# Substitutions in a nanobody against peptidase inhibitor family I36

Our target is peptidase inhibitor family I36: MRKMFSAAAAFATAATAVVAMSGAAQAAPADDSWDGCPYGAVCIYGQGVVPANNPHPTDVYYSYGAHNLSNQVGNHWVLNNQYGGASMSLCKGYNGTDCGTPIAQGYGVNADLTPINSITLNRP

Our starting nanobody, numbered sequentially along its chain, is: QVQLQESGGGLVQPGGSLRLSCAASGLTFSINAMGWFRQAPGKEREFVAMINSAGDSTDYADSVKGRFTISRDNGKNTVYLQMDSLKPEDTAVYYCAASEVYRKRAIKEALYDSWGQGTQVTVSS

Backbone model:
Amino acid sequence: MRKMFSAAAAFATAATAVVAMSGAAQAAPADDSWDGCPYGAVCIYGQGVVPANNPHPTDVYYSYGAHNLSNQVGNHWVLNNQYGGASMSLCKGYNGTDCGTPIAQGYGVNADLTPINSITLNRP
Amino acid sequence: QVQLQESGGGLVQPGGSLRLSCAASGLTFSINAMGWFRQAPGKEREFVAMINSAGDSTDYADSVKGRFTISRDNGKNTVYLQMDSLKPEDTAVYYCAASEVYRKRAIKEALYDSWGQGTQVTVSS
């Protein structure tokens, strides 16, 4: 209750007009985001998109373990904005198999995702 | 190539404020972060603050946290350093720098590819 949401939530999306502020306005520091990738997430950006110029990821992943991908063709930026030493890997197989070298937190890569069928978010 | 031009330095009394500006021109689409460094006489150049191009990630040296604020103007390729509660130990040449490295935190001098000529800040007692 403390700090959770005094701001009239701002986004009751249920029966209200465009309050536009529905949902909890978490006061997470903006400086924890990275080019639109939320703190704790791994983010994929659209084909040919440079995150610094268009900070809107198309895919955002939070949970450790494998996430299967679909329709990712060509080069995409992938940002690892996890914390605590967590890494991530690009995997040619589904379900986190045939993975490349782990990518450390706070690093981004521009990779051809055509042969990539999953990613893993790796526990530290 | 990116060119950087600092302005706003000068002489100020202890407890006073200054705002530094850094305008970037040239190949600015390649910039992923901008930062401020400073060099006091007889010391190595040290990190002061950085901001990423989206403006949503910042970092500060411990010695300036709570007193200095980095910000940017997206429409002008300009980064600012608001310096409040200035102390004599803040006296230095302040350098603006730009980085093309895709790392969330660019706090080491070696990660910066382009540098301004510096602007003097003097806090006289």

Every structure and binding outcome here is a computed prediction, and none comes from an experiment.

## CDR3 and CDR2 around the target's Trp34 and Asp35

We begin with Val101→Arg/Tyr102→Phe in the binder's CDR3, and computed binding falls sharply. Val101 has no steady contact, but Tyr102 lies against the target's Trp34, Pro51, Trp77 and Leu79 and hydrogen-bonds to its Asp35 and Ala52. Phenylalanine lacks the hydroxyl, yet the variant has no reliable pose, and either substitution could be responsible. The starting design remains our baseline, the best design so far, on which each trial builds.

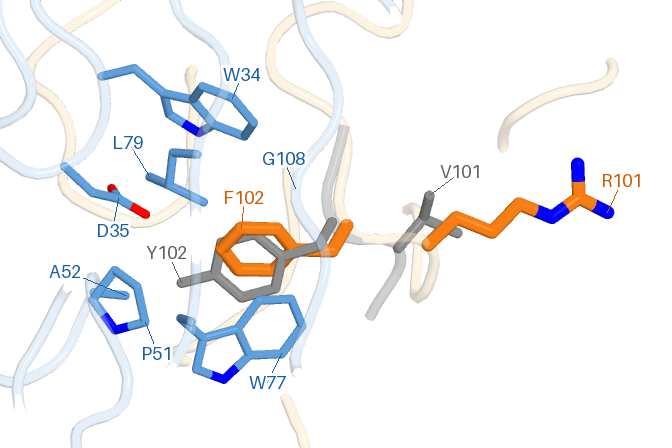
Val101→Arg/Tyr102→Phe, with old side chains in gray, new ones in orange, and target residues including Trp34, Asp35 and Trp77 in blue. The close-ups each come from a single predicted structure, whose polar contacts are dashed; the description keeps to bonds found in a majority of the models.

Next comes Thr58→Arg/Tyr102→Asp, predicted to bind far more weakly. The binder's Thr58, in CDR2, has no regular partner to lose. Aspartate at 102 would bring a charge to the hydrophobic patch around target Trp34, a plausible cost, although we have neither a trustworthy pose nor a way to separate the substitutions.

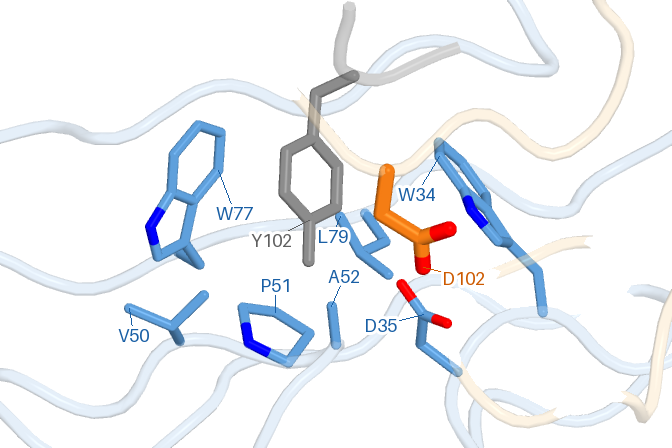
Tyr102→Asp, laid onto the earlier pose, beside target Trp34, Pro51, Trp77 and Leu79.

With Lys104→His alone, in CDR3, computed binding goes down steeply. The lysine rests against the target's Trp34 and hydrogen-bonds to its Asn81 and the backbone of its Asp32. The variant cannot be placed with confidence; presumably a shorter, mostly neutral ring cannot stand in for a long, charged chain.

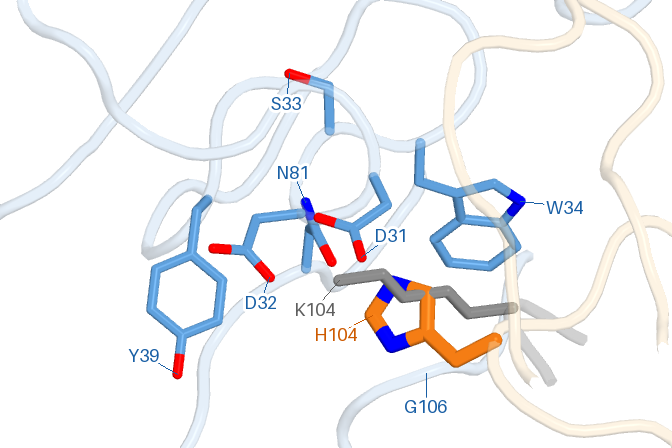
Lys104→His, overlaid on the earlier pose, with target Asp32, Trp34 and Asn81.

Over in CDR2, Asn52→Tyr is predicted to bind more weakly. The asparagine hydrogen-bonds to target Asp35, and a bulky ring may be unable to reproduce that geometry. The new pose is too uncertain to tell.

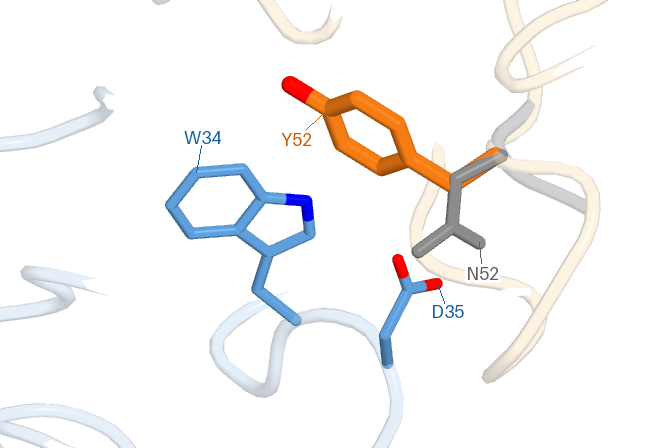
Asn52→Tyr, placed on the earlier pose, near target Trp34 and Asp35.

Now take Tyr102→Met/Arg103→Gln. Computed binding goes up substantially, and this becomes the baseline. Methionine gives up the hydrogen bonds to target Asp35 and Ala52, but keeps the hydrophobic contacts and the backbone bond to target Gly108, against which it now also packs. A flexible, nonpolar chain may fit this patch more comfortably. Glutamine stays against target Tyr107, as arginine does, and adds a hydrogen bond to it.

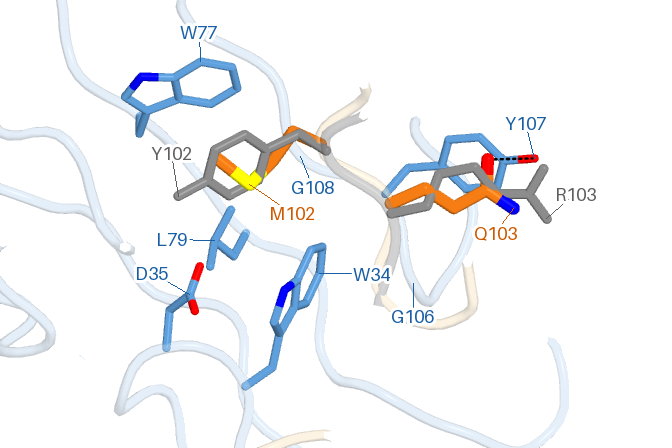
Tyr102→Met/Arg103→Gln among target Trp34, Trp77, Leu79, Tyr107 and Gly108.

## The target's acidic loop and its neighbors

From here, Asp56→Leu/Arg105→Trp is predicted to bind much more weakly. In the baseline, the binder's Asp56, in CDR2, hydrogen-bonds to the backbone of target Asp35 and Gly36, while its Arg105, in CDR3, forms a salt bridge with target Asp32. Leucine's side chain cannot hydrogen-bond and tryptophan has no charge, which may be why no dependable pose emerges.

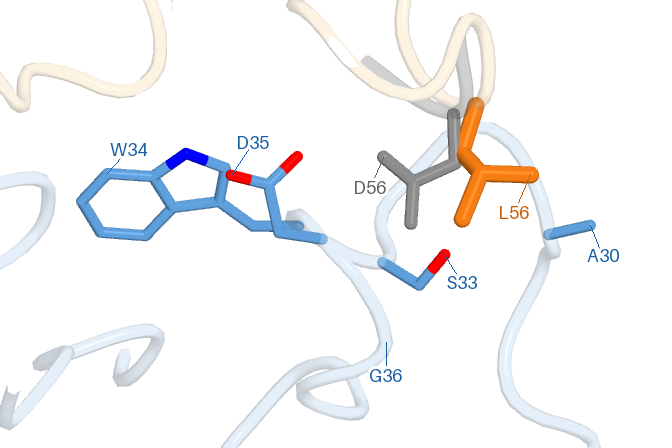
Asp56→Leu beside target Ser33, Trp34, Asp35 and Gly36.

What about Lys104→Met? Computed binding drops a long way. In this baseline the lysine has a salt bridge to target Asp32 as well as its hydrogen bonds. Methionine offers a similar flexible chain without the charged tip, and its pose is unresolved, so I infer that packing alone is not enough here.

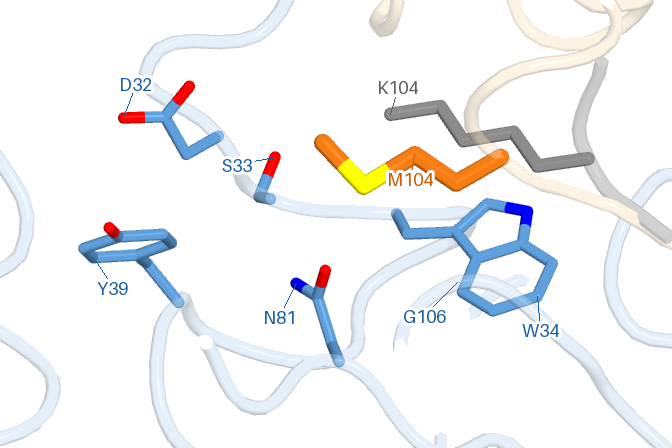
Lys104→Met with target Asp32, Trp34, Asn81 and Gly106.

The next trial, Met102→Tyr, lowers computed binding. Tyrosine recovers its hydrogen bonds to target Asp35 and Ala52, but packing against target Gly108 goes, as does the salt bridge from binder Lys104 to target Asp32. Because the binder keeps Gln103, this isolates a predicted preference for methionine. Notice that extra hydrogen bonds need not make a better interface.

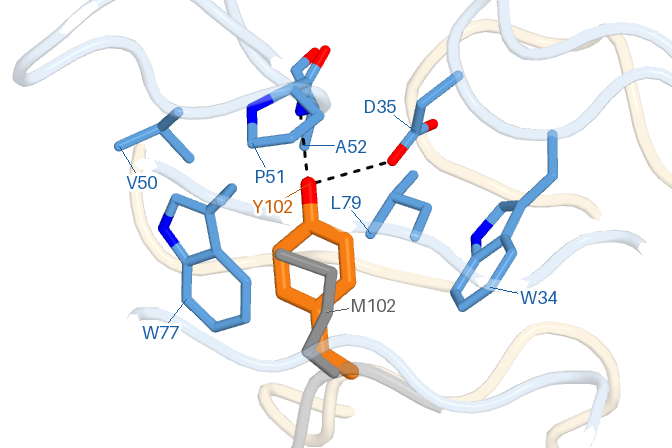
Met102→Tyr among target Trp34, Asp35, Ala52, Trp77 and Leu79.

Asn32→Arg/Asn52→Tyr is predicted to bind far more weakly. The binder's Asn32, in CDR1, only grazes target Ala52, while its Asn52 supplies that hydrogen bond to target Asp35. We have seen this tyrosine do harm alone, but without a credible pose the arginine's part stays unclear.

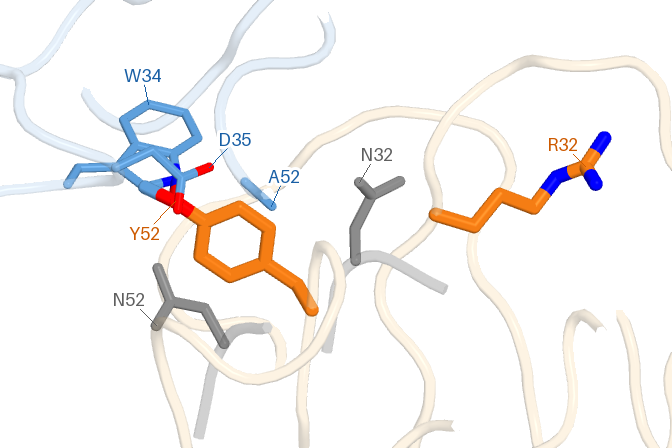
Asn32→Arg/Asn52→Tyr near target Trp34, Asp35 and Ala52.

With Asp56→Thr/Arg105→Leu, computed binding again goes down heavily. Threonine is polar but may not reach the target backbone as aspartate does, and leucine cannot form the salt bridge to target Asp32. Either loss could explain why the variant has no well-defined placement.

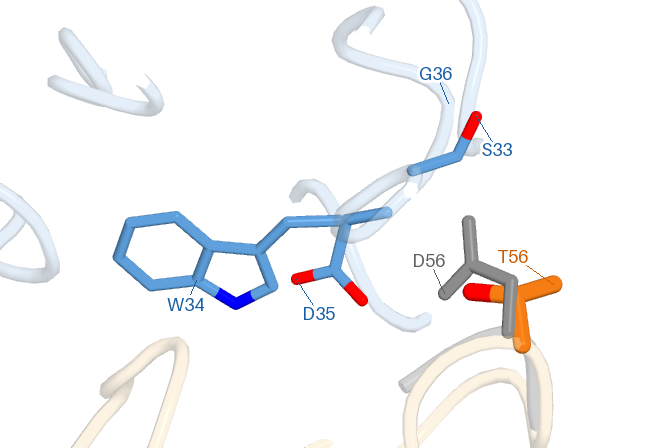
Asp56→Thr, superimposed on the earlier pose, with target Ser33, Trp34, Asp35 and Gly36.

Then Phe29→Ile/Ala54→Lys gives a large fall in computed binding. The binder's Phe29, in CDR1, just brushes target Asn53, and its Ala54, in CDR2, sits against target Asp35. You might expect lysine to suit an acidic neighbor, but there may be too little room. With paired substitutions and an uncertain pose, that remains a guess.

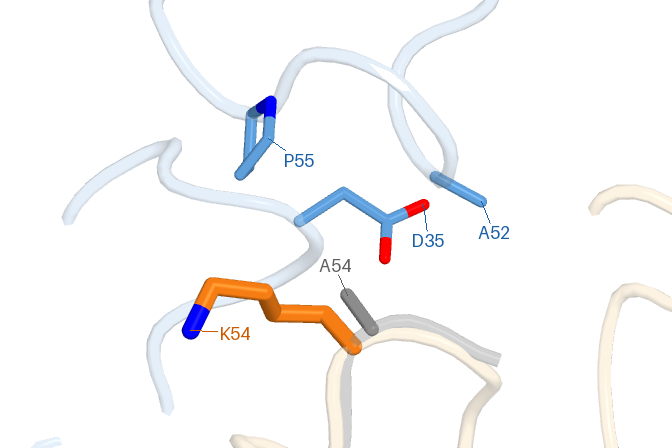
Ala54→Lys beside target Asp35, Ala52 and Pro55.

Back in CDR3, Met102→Val/Lys104→Phe is predicted to bind much more weakly. Valine may be too short to cover the hydrophobic patch, and phenylalanine has no charged tip for target Asp32. No convincing pose is available to check either idea, and the baseline stays put.

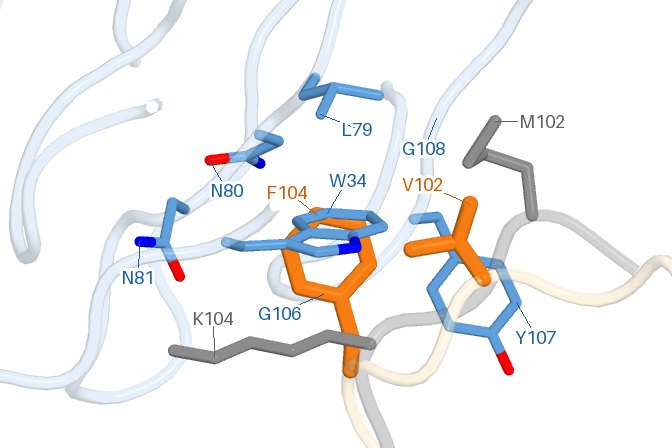
Met102→Val/Lys104→Phe, laid onto the earlier pose, with target Trp34, Leu79, Asn81 and Gly106.

## From the target's short helix back to its acidic loop

Consider Phe29→Ile/Ala106→Val, which is predicted to bind more tightly and becomes the baseline. Where phenylalanine only skims target Asn53, Ile29 makes a hydrogen bond to it through its own backbone. Binder position 106, in CDR3, has no steady contact before or after, and Met102 loses its packing against target Gly108. The new bond may help, but we cannot credit either substitution alone. The result does point toward Ala54→Lys as the earlier problem.

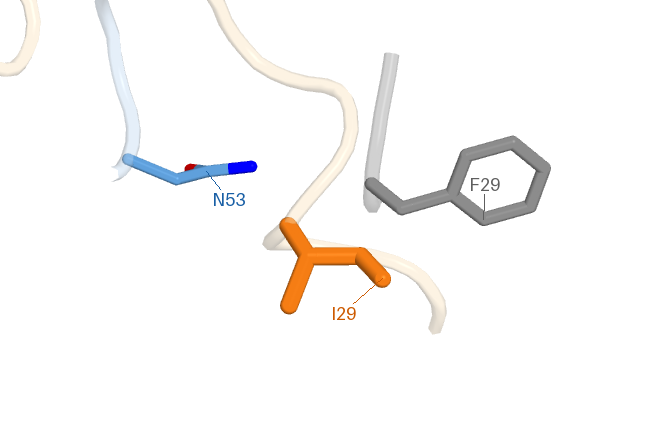
Phe29→Ile beside target Asn53.

For Asn52→His/Ser57→Gly, both in CDR2, computed binding goes down. Histidine leans on target Trp34 in place of asparagine's hydrogen bond to target Asp35. Serine lightly touches target Asp32 and Ser33, and glycine only the latter. The binder's Arg105 also loses its salt bridge, so the lost polar contacts seem to outweigh the added packing.

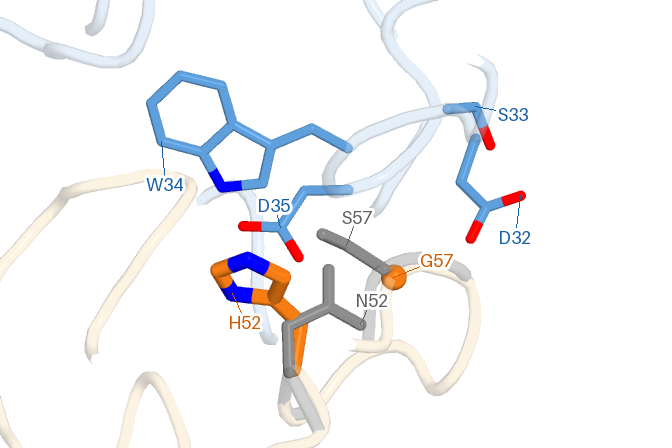
Asn52→His/Ser57→Gly along target Asp32, Ser33, Trp34 and Asp35.

Ala54→Gly/Arg105→Tyr is predicted to bind more weakly. Glycine trades alanine's packing against target Asp35 and Pro55 for a backbone hydrogen bond to that aspartate. Tyrosine gives up arginine's salt bridge to target Asp32 and finds no lasting partner. The binder's Asp56 and Ser57 gain hydrogen bonds to the target backbone, apparently without making up the difference.

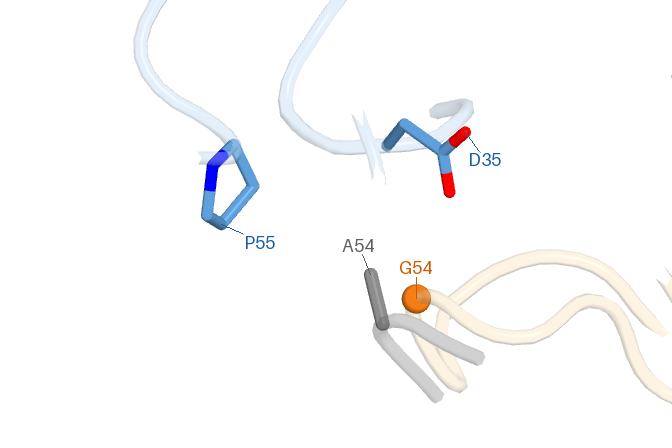
Ala54→Gly with target Asp35 and Pro55.

With Ser53→Lys in CDR2, computed binding goes up, and we carry the substitution forward. Serine hardly reaches target Ala52, whereas lysine lies against it and hydrogen-bonds to target Asn53, both in the short helix. This is a single substitution, so the gain belongs to it, probably because a long chain with a polar tip can do both jobs.

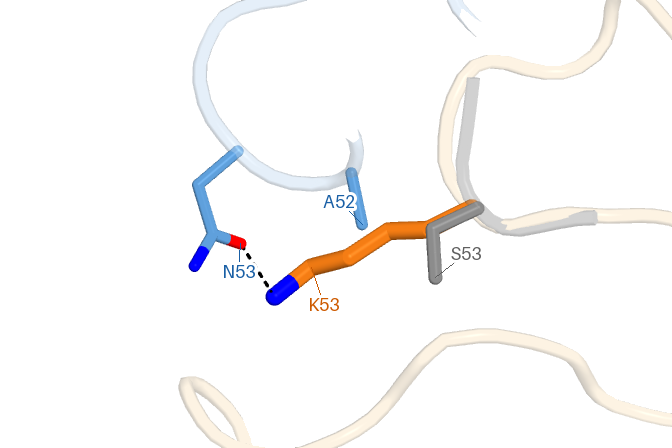
Ser53→Lys beside target Ala52 and Asn53.

At the same position, Lys53→Tyr is predicted to bind more weakly. The ring rests on target Ala52 and Asn53 but loses the hydrogen bond, and the backbone bond from binder Thr58 to target Asp32 also goes. Although the binder's Met102 regains contact with target Gly108, that seems insufficient to compensate.

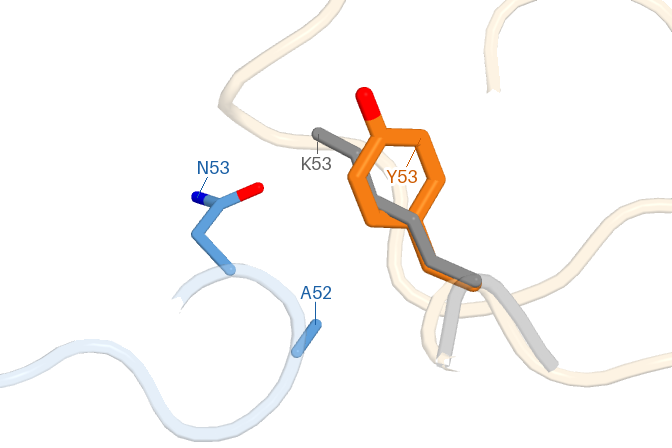
Lys53→Tyr with target Ala52 and Asn53.

Lys104→Phe, on its own, sends computed binding far down. The ring cannot make lysine's side-chain hydrogen bonds to target Asp32 and Asn81, and the variant's position is left in doubt. As with histidine and methionine, the likeliest explanation is the missing amino group on a long, flexible chain.

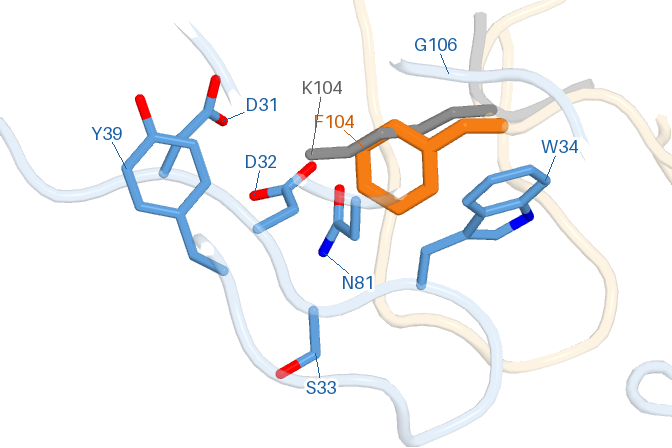
Lys104→Phe, overlaid on the earlier pose, among target Asp32, Trp34, Asn81 and Gly106.

## The interface as a whole

The best design carries Phe29→Ile/Ser53→Lys/Tyr102→Met/Arg103→Gln/Ala106→Val. It has a confidently modelled interface and is predicted to bind far more tightly than the start.

Here is its sequence: QVQLQESGGGLVQPGGSLRLSCAASGLTISINAMGWFRQAPGKEREFVAMINKAGDSTDYADSVKGRFTISRDNGKNTVYLQMDSLKPEDTAVYYCAASEVMQKRVIKEALYDSWGQGTQVTVSS

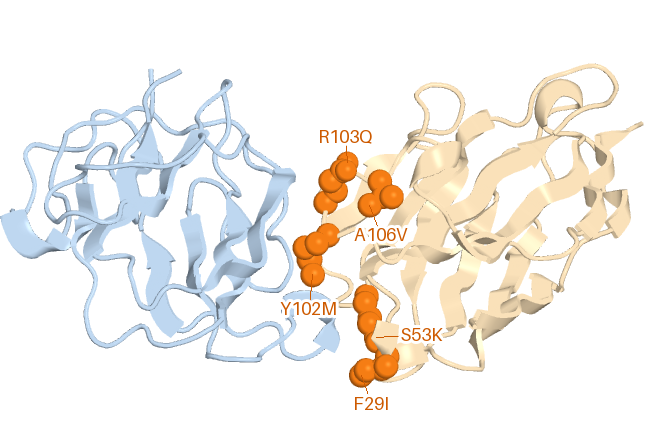
The final complex, with the target in pale blue, the binder in pale orange, and side chains that differ from the start as orange spheres.

So what does this target want? In the binder's CDR3, the predictions favor flexible, nonpolar methionine at 102, against target Trp34, Pro51, Trp77 and Leu79. They strongly favor lysine at 104, reaching target Asp32 and Asn81. Arginine at 105, which now forms salt bridges with target Asp31 and Asp32, looks worth keeping, although it is only ever replaced alongside another residue.

In CDR2, they favor compact, polar Asn52 for target Asp35, and long, polar-tipped Lys53 for the target's helix. Paired trials also support the binder's small Ala54 and its Asp56, which bonds to the target backbone despite a like charge nearby. The binder's Ile29, Gln103 and Val106 arrive in favorable pairs, so their individual worth is unsettled.

The predictions argue against rings at binder positions 52 and 104 and, more tentatively, against bulk at 54 or a short or charged residue at 102. Above all, they favor keeping the charged and hydrogen-bonding side chains that face the acidic loop over exchanging them for hydrophobic ones.